Designing a nanobody against a bacterial DNA-deoxyinosine glycosylase

The target is a bacterial DNA-deoxyinosine glycosylase: MSNLKLAFPPIVNKNSRILILGTMPGEKSLKLQQYYGHAGNHFWKIIFTLFDQPFSKDYEIRKQLLLDNGIALWDVLKTCECKGSSDNNILNEEANDFQLFYNSYPEIKTVFFGSQKAEAFYSRYVLKSPNKSYYTLPSPSSANTWKTFEQKLADWKLIKHS

The starting nanobody, numbered sequentially along its chain: EVQLQESGGGLVQAGGSLRLSCAASGRITSDLIMGWFRQAPGKEREFVAEITWSGNSKYYADSVKGRFTISRDNAKNTVYLQMNSLKPEDTAVYYCAARDIFRDGASYWGQGTQVTVSS

Predicted structure:
Amino acid sequence: MSNLKLAFPPIVNKNSRILILGTMPGEKSLKLQQYYGHAGNHFWKIIFTLFDQPFSKDYEIRKQLLLDNGIALWDVLKTCECKGSSDNNILNEEANDFQLFYNSYPEIKTVFFGSQKAEAFYSRYVLKSPNKSYYTLPSPSSANTWKTFEQKLADWKLIKHS
Amino acid sequence: EVQLQESGGGLVQAGGSLRLSCAASGRITSDLIMGWFRQAPGKEREFVAEITWSGNSKYYADSVKGRFTISRDNAKNTVYLQMNSLKPEDTAVYYCAARDIFRDGASYWGQGTQVTVSS
Repeated sequence: MSNLKLAFPPIVNKNSRILILGTMPGEKSLKLQQYYGHAGNHFWKIIFTLFDQPFSKDYEIRKQLLLDNGIALWDVLKTCECKGSSDNNILNEEANDFQLFYNSYPEIKTVFFGSQKAEAFYSRYVLKSPNKSYYTLPSPSSANTWKTFEQKLADWKLIKHS
Repeated sequence: EVQLQESGGGLVQAGGSLRLSCAASGRITSDLIMGWFRQAPGKEREFVAEITWSGNSKYYADSVKGRFTISRDNAKNTVYLQMNSLKPEDTAVYYCAARDIFRDGASYWGQGTQVTVSS
């Protein structure tokens, strides 16, 4: 029997100008109720390094760091039936309502997919707007073995120039 | 499984250009990230470039930025590496690589093609 998964609300405020999108929370993130909760994922270390802040595991500090730098964080999928901890087993997916979201946060002009999988699901369900810029970043997951932390960090610097 | 076959390597003088091709076959999906790595004699294999399936994002090692361009033709399942302003330090075996975003960390490799840049 597959597990029904529900994604998190976005981290966002009226000043957000950049949106970073994952696919769907992994099992560790769901257990913790925190974006990128798995210790092996480089996401938070990348963010703290990019903005020159001491690394913190405190989720409220993590959220505030994103918001202070104009960064919204969300996932493409609202719900899915998933087997295991891998995005390889996503079934019966439903995407979030991005038209409503962008209407609520009109300062968001740049969208970064945190992986090609996130882009693939987004493109399946959401028309890209000519008024927004879209980029696909290398996955921060430790499963992305093509690049070291430093190389992922170099690619992710793009979010600072948007 | 995915099979990758590189071509286009050879000997070229410094300042010259080469275009490498990588034909992909087998179980090709729209979820493959494609890229190039290289390995010089006595050195570890290093990342050169990668491109998303859509072509909307391309990433390069610092040592090749501005000189190398990655591109893909999804109708032909082929990835290209245009190498301009070649230097002797670009001499290496160049490997085409693919990573399946649905198989955690799974990577596929070609057999490599030799590029030699002479002064």

All structures and binding changes here are computed predictions, not measurements.

Q: In the nanobody, W53's backbone hydrogen-bonds to target Q116, S57 bonds to target T136, and R99 contacts target N144 and W146. What is your best estimate: do W53→Q, S57→N and R99→Y together strengthen, weaken or preserve binding?

A: They weaken it greatly, by this estimate. No reliable binding pose emerges, so contacts cannot explain the loss. The starting design remains the running best.

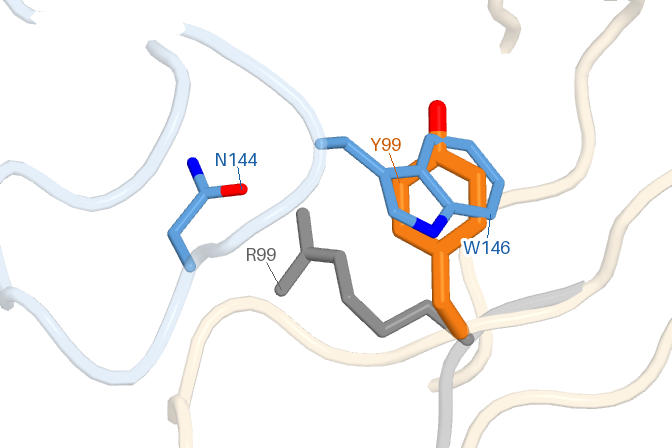
R99→Y is overlaid on the earlier pose near target N144 and W146, with the old side chain gray, the new one orange and the target blue. Here and below, any dashes link polar atoms that lie close in one sampled model; the text counts only contacts that most of the models share.

Q: Nanobody T52 rests against target T136, while G35 and R103 graze target W146 and N88, respectively. In which direction do G35→W, T52→Q and R103→I push predicted binding?

A: Sharply downward, and the pose is uncertain. Tryptophan may be too large for a glycine's space, though no replacement is tested alone.

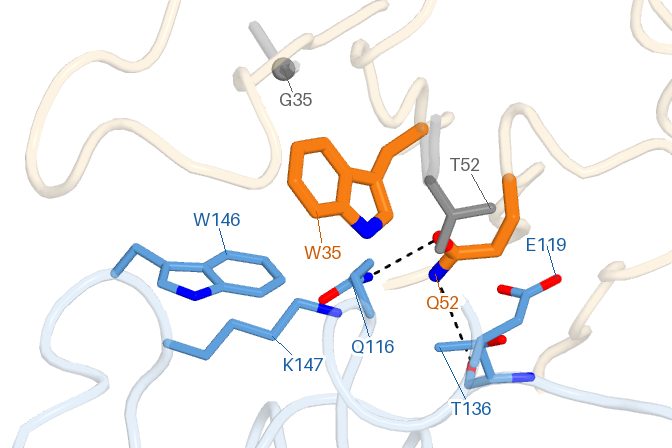
T52→Q and G35→W are shown with target Q116, T136 and W146.

Q: Nanobody S57 hydrogen-bonds to target T136's backbone, while M34 and R103 only brush the target. Is a candidate with M34→F, S57→R and R103→E better, worse or the same as the running best?

A: About the same, as predicted, so it is not kept. R57 forms a salt bridge with target E119, and D104 forms one with target K117, but E50 loses its bridge to target K147. These changes may cancel out.

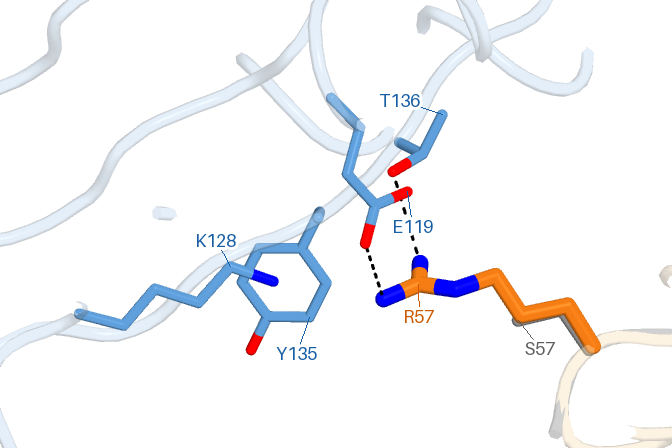
S57→R is shown near target E119 and T136, with the old binder overlaid on the new pose.

Q: Nanobody E50 pairs with target K147, Y59 contacts target T136, P138 and D155, and S107 hydrogen-bonds to target W146. Would E50→Q, Y59→W and S107→T tighten or loosen the modelled grip?

A: Loosen it considerably, leaving no dependable pose. Removing E50's charge rules out its salt bridge, which may contribute.

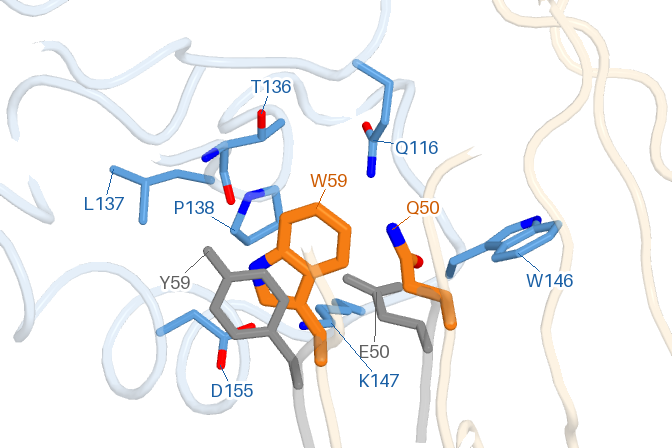
Y59→W and E50→Q appear with target T136, P138, W146 and K147.

Q: Nanobody Y59 covers target T136 and P138, while A97 and R99 lie against target W146. Would a candidate with Y59→G, A97→M and R99→G bind better or worse than the running best?

A: Far worse, by prediction. Its placement is unresolved, but the glycines plausibly strip away useful packing, and methionine may crowd target W146.

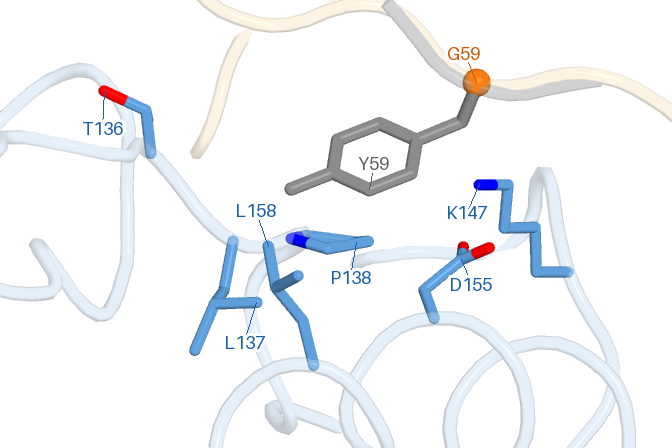
Y59→G is overlaid on the earlier pose beside target T136, P138 and D155.

Q: In the nanobody's CDR3 loop, D104 skims target S86, N88 and A143, and G105 skims target A143 and T145. Suppose someone swaps in D104→E and G105→R. Would that be an upgrade for binding?

A: No, a predicted downgrade. Without a trustworthy pose, the cause stays open.

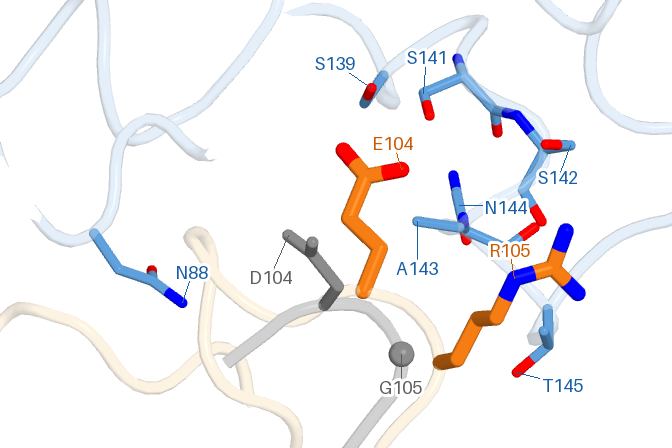
D104→E and G105→R are overlaid on the earlier pose near target N88, A143 and T145.

Q: Nanobody R99 hydrogen-bonds to target N144 and leans on target W146, while G35 and D104 make only glancing contact. By your estimate, do G35→W, R99→W and D104→N strengthen, weaken or preserve binding?

A: They weaken it severely, by this estimate. The new contacts are unknown, but the added rings may compete for the space that target W146 occupies.

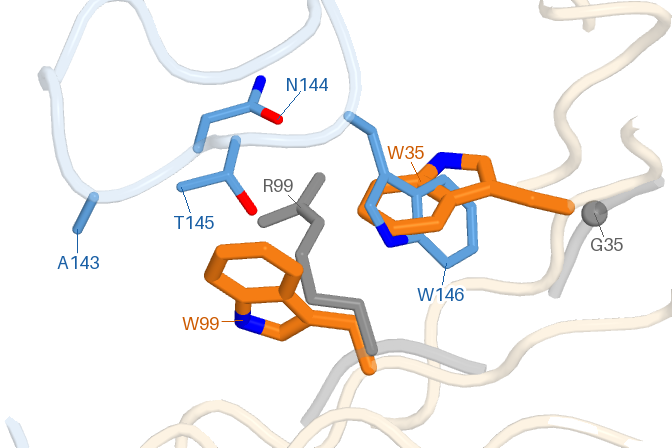
R99→W and G35→W are overlaid on the earlier pose around target N144 and W146.

Q: Nanobody W53 and S57, in CDR2, hydrogen-bond to target Q116 and T136, respectively, and A98 just reaches target W146. In which direction do W53→N, S57→L and A98→Y push computed binding?

A: Steeply downward. Leucine lacks serine's hydrogen-bonding hydroxyl, but with no settled pose, that is only one possible cause.

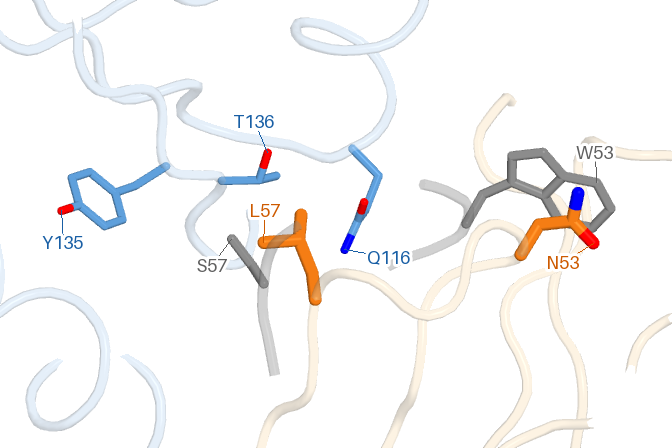
S57→L and W53→N are shown with target Q116, Y135 and T136.

Q: Nanobody S57 and Y59 both hydrogen-bond to target T136's backbone, and R99 bonds to target N144. Is a candidate with S57→N, Y59→F and R99→K better, worse or the same as the running best?

A: Better, in the prediction, and it becomes the running best. N57 hydrogen-bonds to target Q116, E119 and T136. F59 gives up its hydrogen bond but extends its packing to target L137, while K99 stays against target W146 without the bond to N144. Nanobody D104 also gains a salt bridge with target K117. Asparagine's amide may suit this polar patch, although the replacements share the credit.

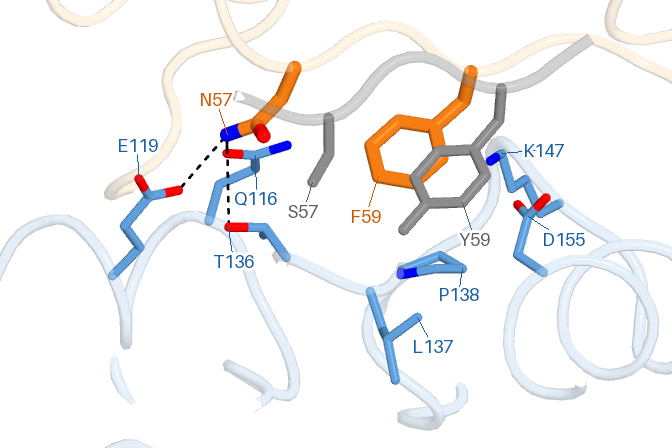
Y59→F and S57→N appear with target Q116, E119, T136, L137 and P138.

Q: Nanobody D104 now pairs with target K117, rests on target A143 and makes a backbone hydrogen bond to target N88. Its neighbours R103 and G105 make little contact. Would R103→S, D104→L and G105→A tighten or loosen the grip?

A: Loosen it, as modelled. L104 trades those contacts for packing against target N144, while S103 and A105 remain marginal. Nanobody N57 also loses its bond to target E119. A hydrophobic residue at 104 may seat the loop less well.

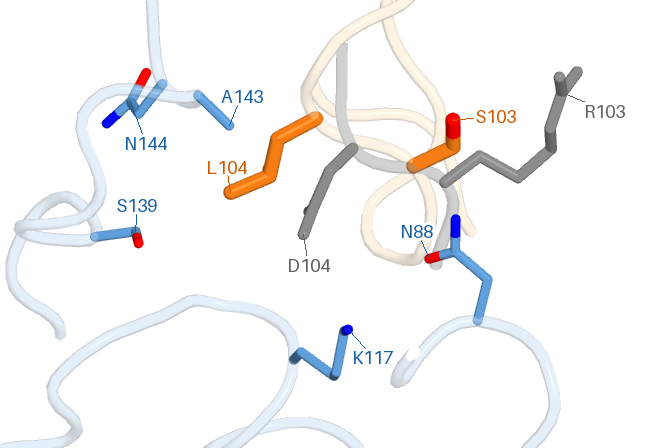
D104→L and R103→S are shown near target N88, K117, A143 and N144.

Q: Nanobody T52 lies against target Q116, and D104 contacts target N88, K117 and A143. Would a candidate with T52→N and D104→E bind better or worse than the running best?

A: Better, by prediction, and both replacements are carried forward. N52 only grazes target Q116. E104 loses the salt bridge to target K117, but keeps the backbone bond and packs against target N88 and A143. This suggests that the loop's fit matters more than that particular bridge.

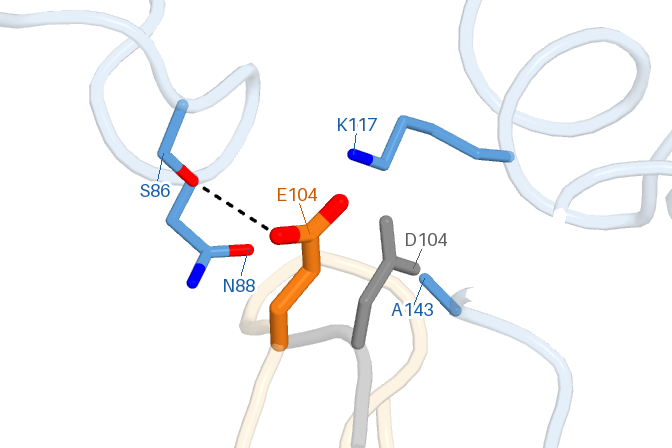
D104→E is shown with target S86, N88, K117 and A143.

Q: Nanobody I101 now only brushes target Q116, K117 and A120, while G105 and A106 make no lasting contact. Suppose someone swaps in I101→L, G105→R and A106→Q. Would that be an upgrade?

A: Yes, a predicted upgrade, and the new running best. L101 settles against target Q116 and K117, R105 reaches target A143, and Q106 stays free. Leucine's different branching and arginine's length may close gaps. D104→E and G105→R, unfavorable together in the starting design, are now both present, so their effect seems to depend on the surrounding sequence.

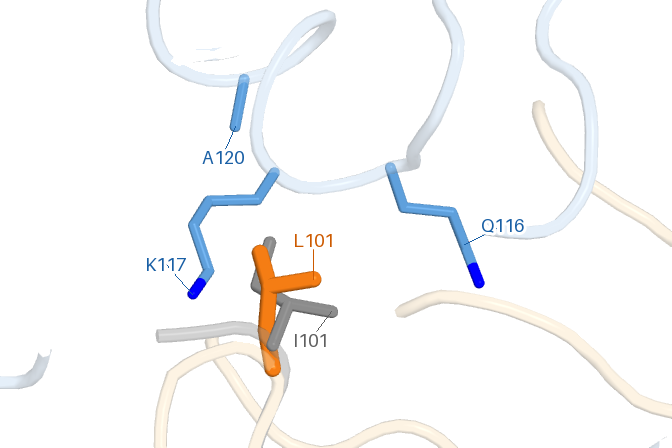
I101→L appears beside target Q116, K117 and A120.

Q: Nanobody E50 contacts target Q116, W146 and K147, F59 spans target Q116, T136 to P138 and K147, and S107 bonds to target W146. Would you estimate that E50→D, F59→G and S107→Y strengthen, weaken or preserve binding?

A: They weaken it greatly, by this estimate. D50 hydrogen-bonds to target W146 but loses the bridge to K147, G59 has no stable contact, and Y107 bonds to target T145 instead. The new hydrogen bonds apparently cannot repay the lost ring and charge pairing.

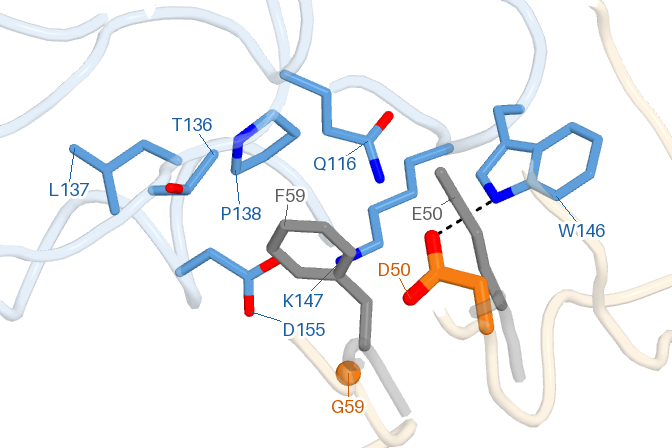
F59→G and E50→D are shown with target Q116, P138, W146 and K147.

Q: Nanobody N57 contacts target Q116 and T136, F59 covers the patch around target L137, and K99 flanks target W146. In which direction do N57→S, F59→Y and K99→R, the original residues, push predicted binding?

A: Far downward. S57 bonds to target Q116 but leaves T136. Y59 regains its bond to target T136's backbone but no longer packs against Q116, T136 or L137. R99 still meets target W146, though nanobody I33 does not. The N57, F59 and K99 combination again fares better, perhaps through broader packing.

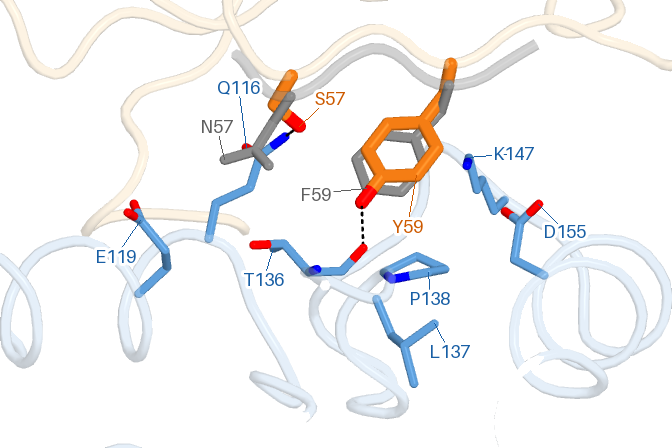
F59→Y and N57→S appear with target Q116, T136, L137 and P138.

Q: Nanobody S107 hydrogen-bonds to target W146, which A98 only skims. Is a candidate with A98→M and S107→R better, worse or the same as the running best?

A: Much worse, as computed, with no credible pose. The longer side chains may crowd target W146 or distort the base of CDR3.

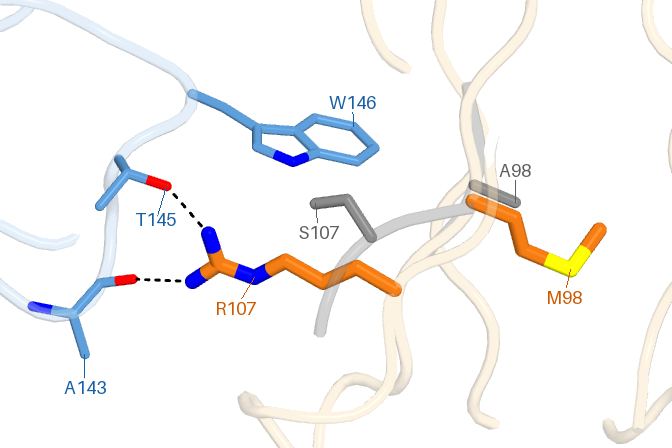
S107→R and A98→M are shown near target A143, T145 and W146.

The overall best design carries T52→N, S57→N, Y59→F, R99→K, I101→L, D104→E, G105→R and A106→Q. Its interface is modelled with confidence, and it is predicted to bind far better than the start.

Its sequence is: EVQLQESGGGLVQAGGSLRLSCAASGRITSDLIMGWFRQAPGKEREFVAEINWSGNNKFYADSVKGRFTISRDNAKNTVYLQMNSLKPEDTAVYYCAAKDLFRERQSYWGQGTQVTVSS

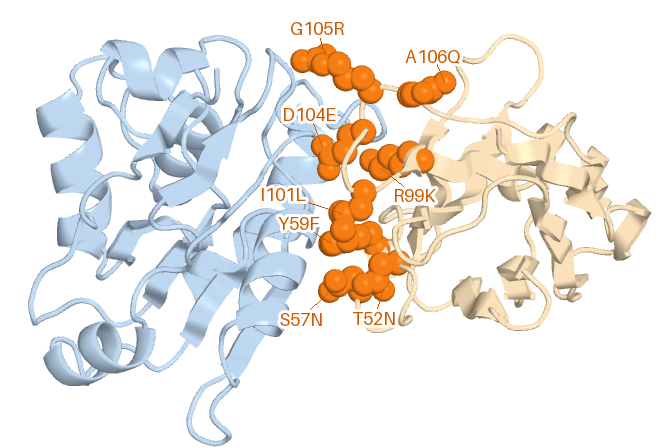
The final complex shows the target in pale blue and the binder in pale orange, with changed side chains as orange spheres.

The predictions favor a snug pocket for target W146, formed by nanobody I33, F37, F47, E50, A97 and K99, with a hydrogen bond from the small, polar S107. They favor glutamate at nanobody position 50 to pair with target K147, while framework K65 pairs with target D155.

In CDR2, the favored combination is an amide at 57 for target Q116 and T136 and a plain aromatic ring at 59 across target T136 to P138, together with lysine at 99 in CDR3. Further along CDR3, hydrophobic L101 and F102 between them cover target Q116, K117 and F121, and the long side chains of E104 and R105 meet target A143.

The predictions disfavor candidates with bulky residues at nanobody positions 35, 97, 98 or 107, aromatic rings at 99, glycine at 59, or a shortened or neutral residue at 50. Because every candidate combines replacements, these preferences are inferred from groups and may shift with context.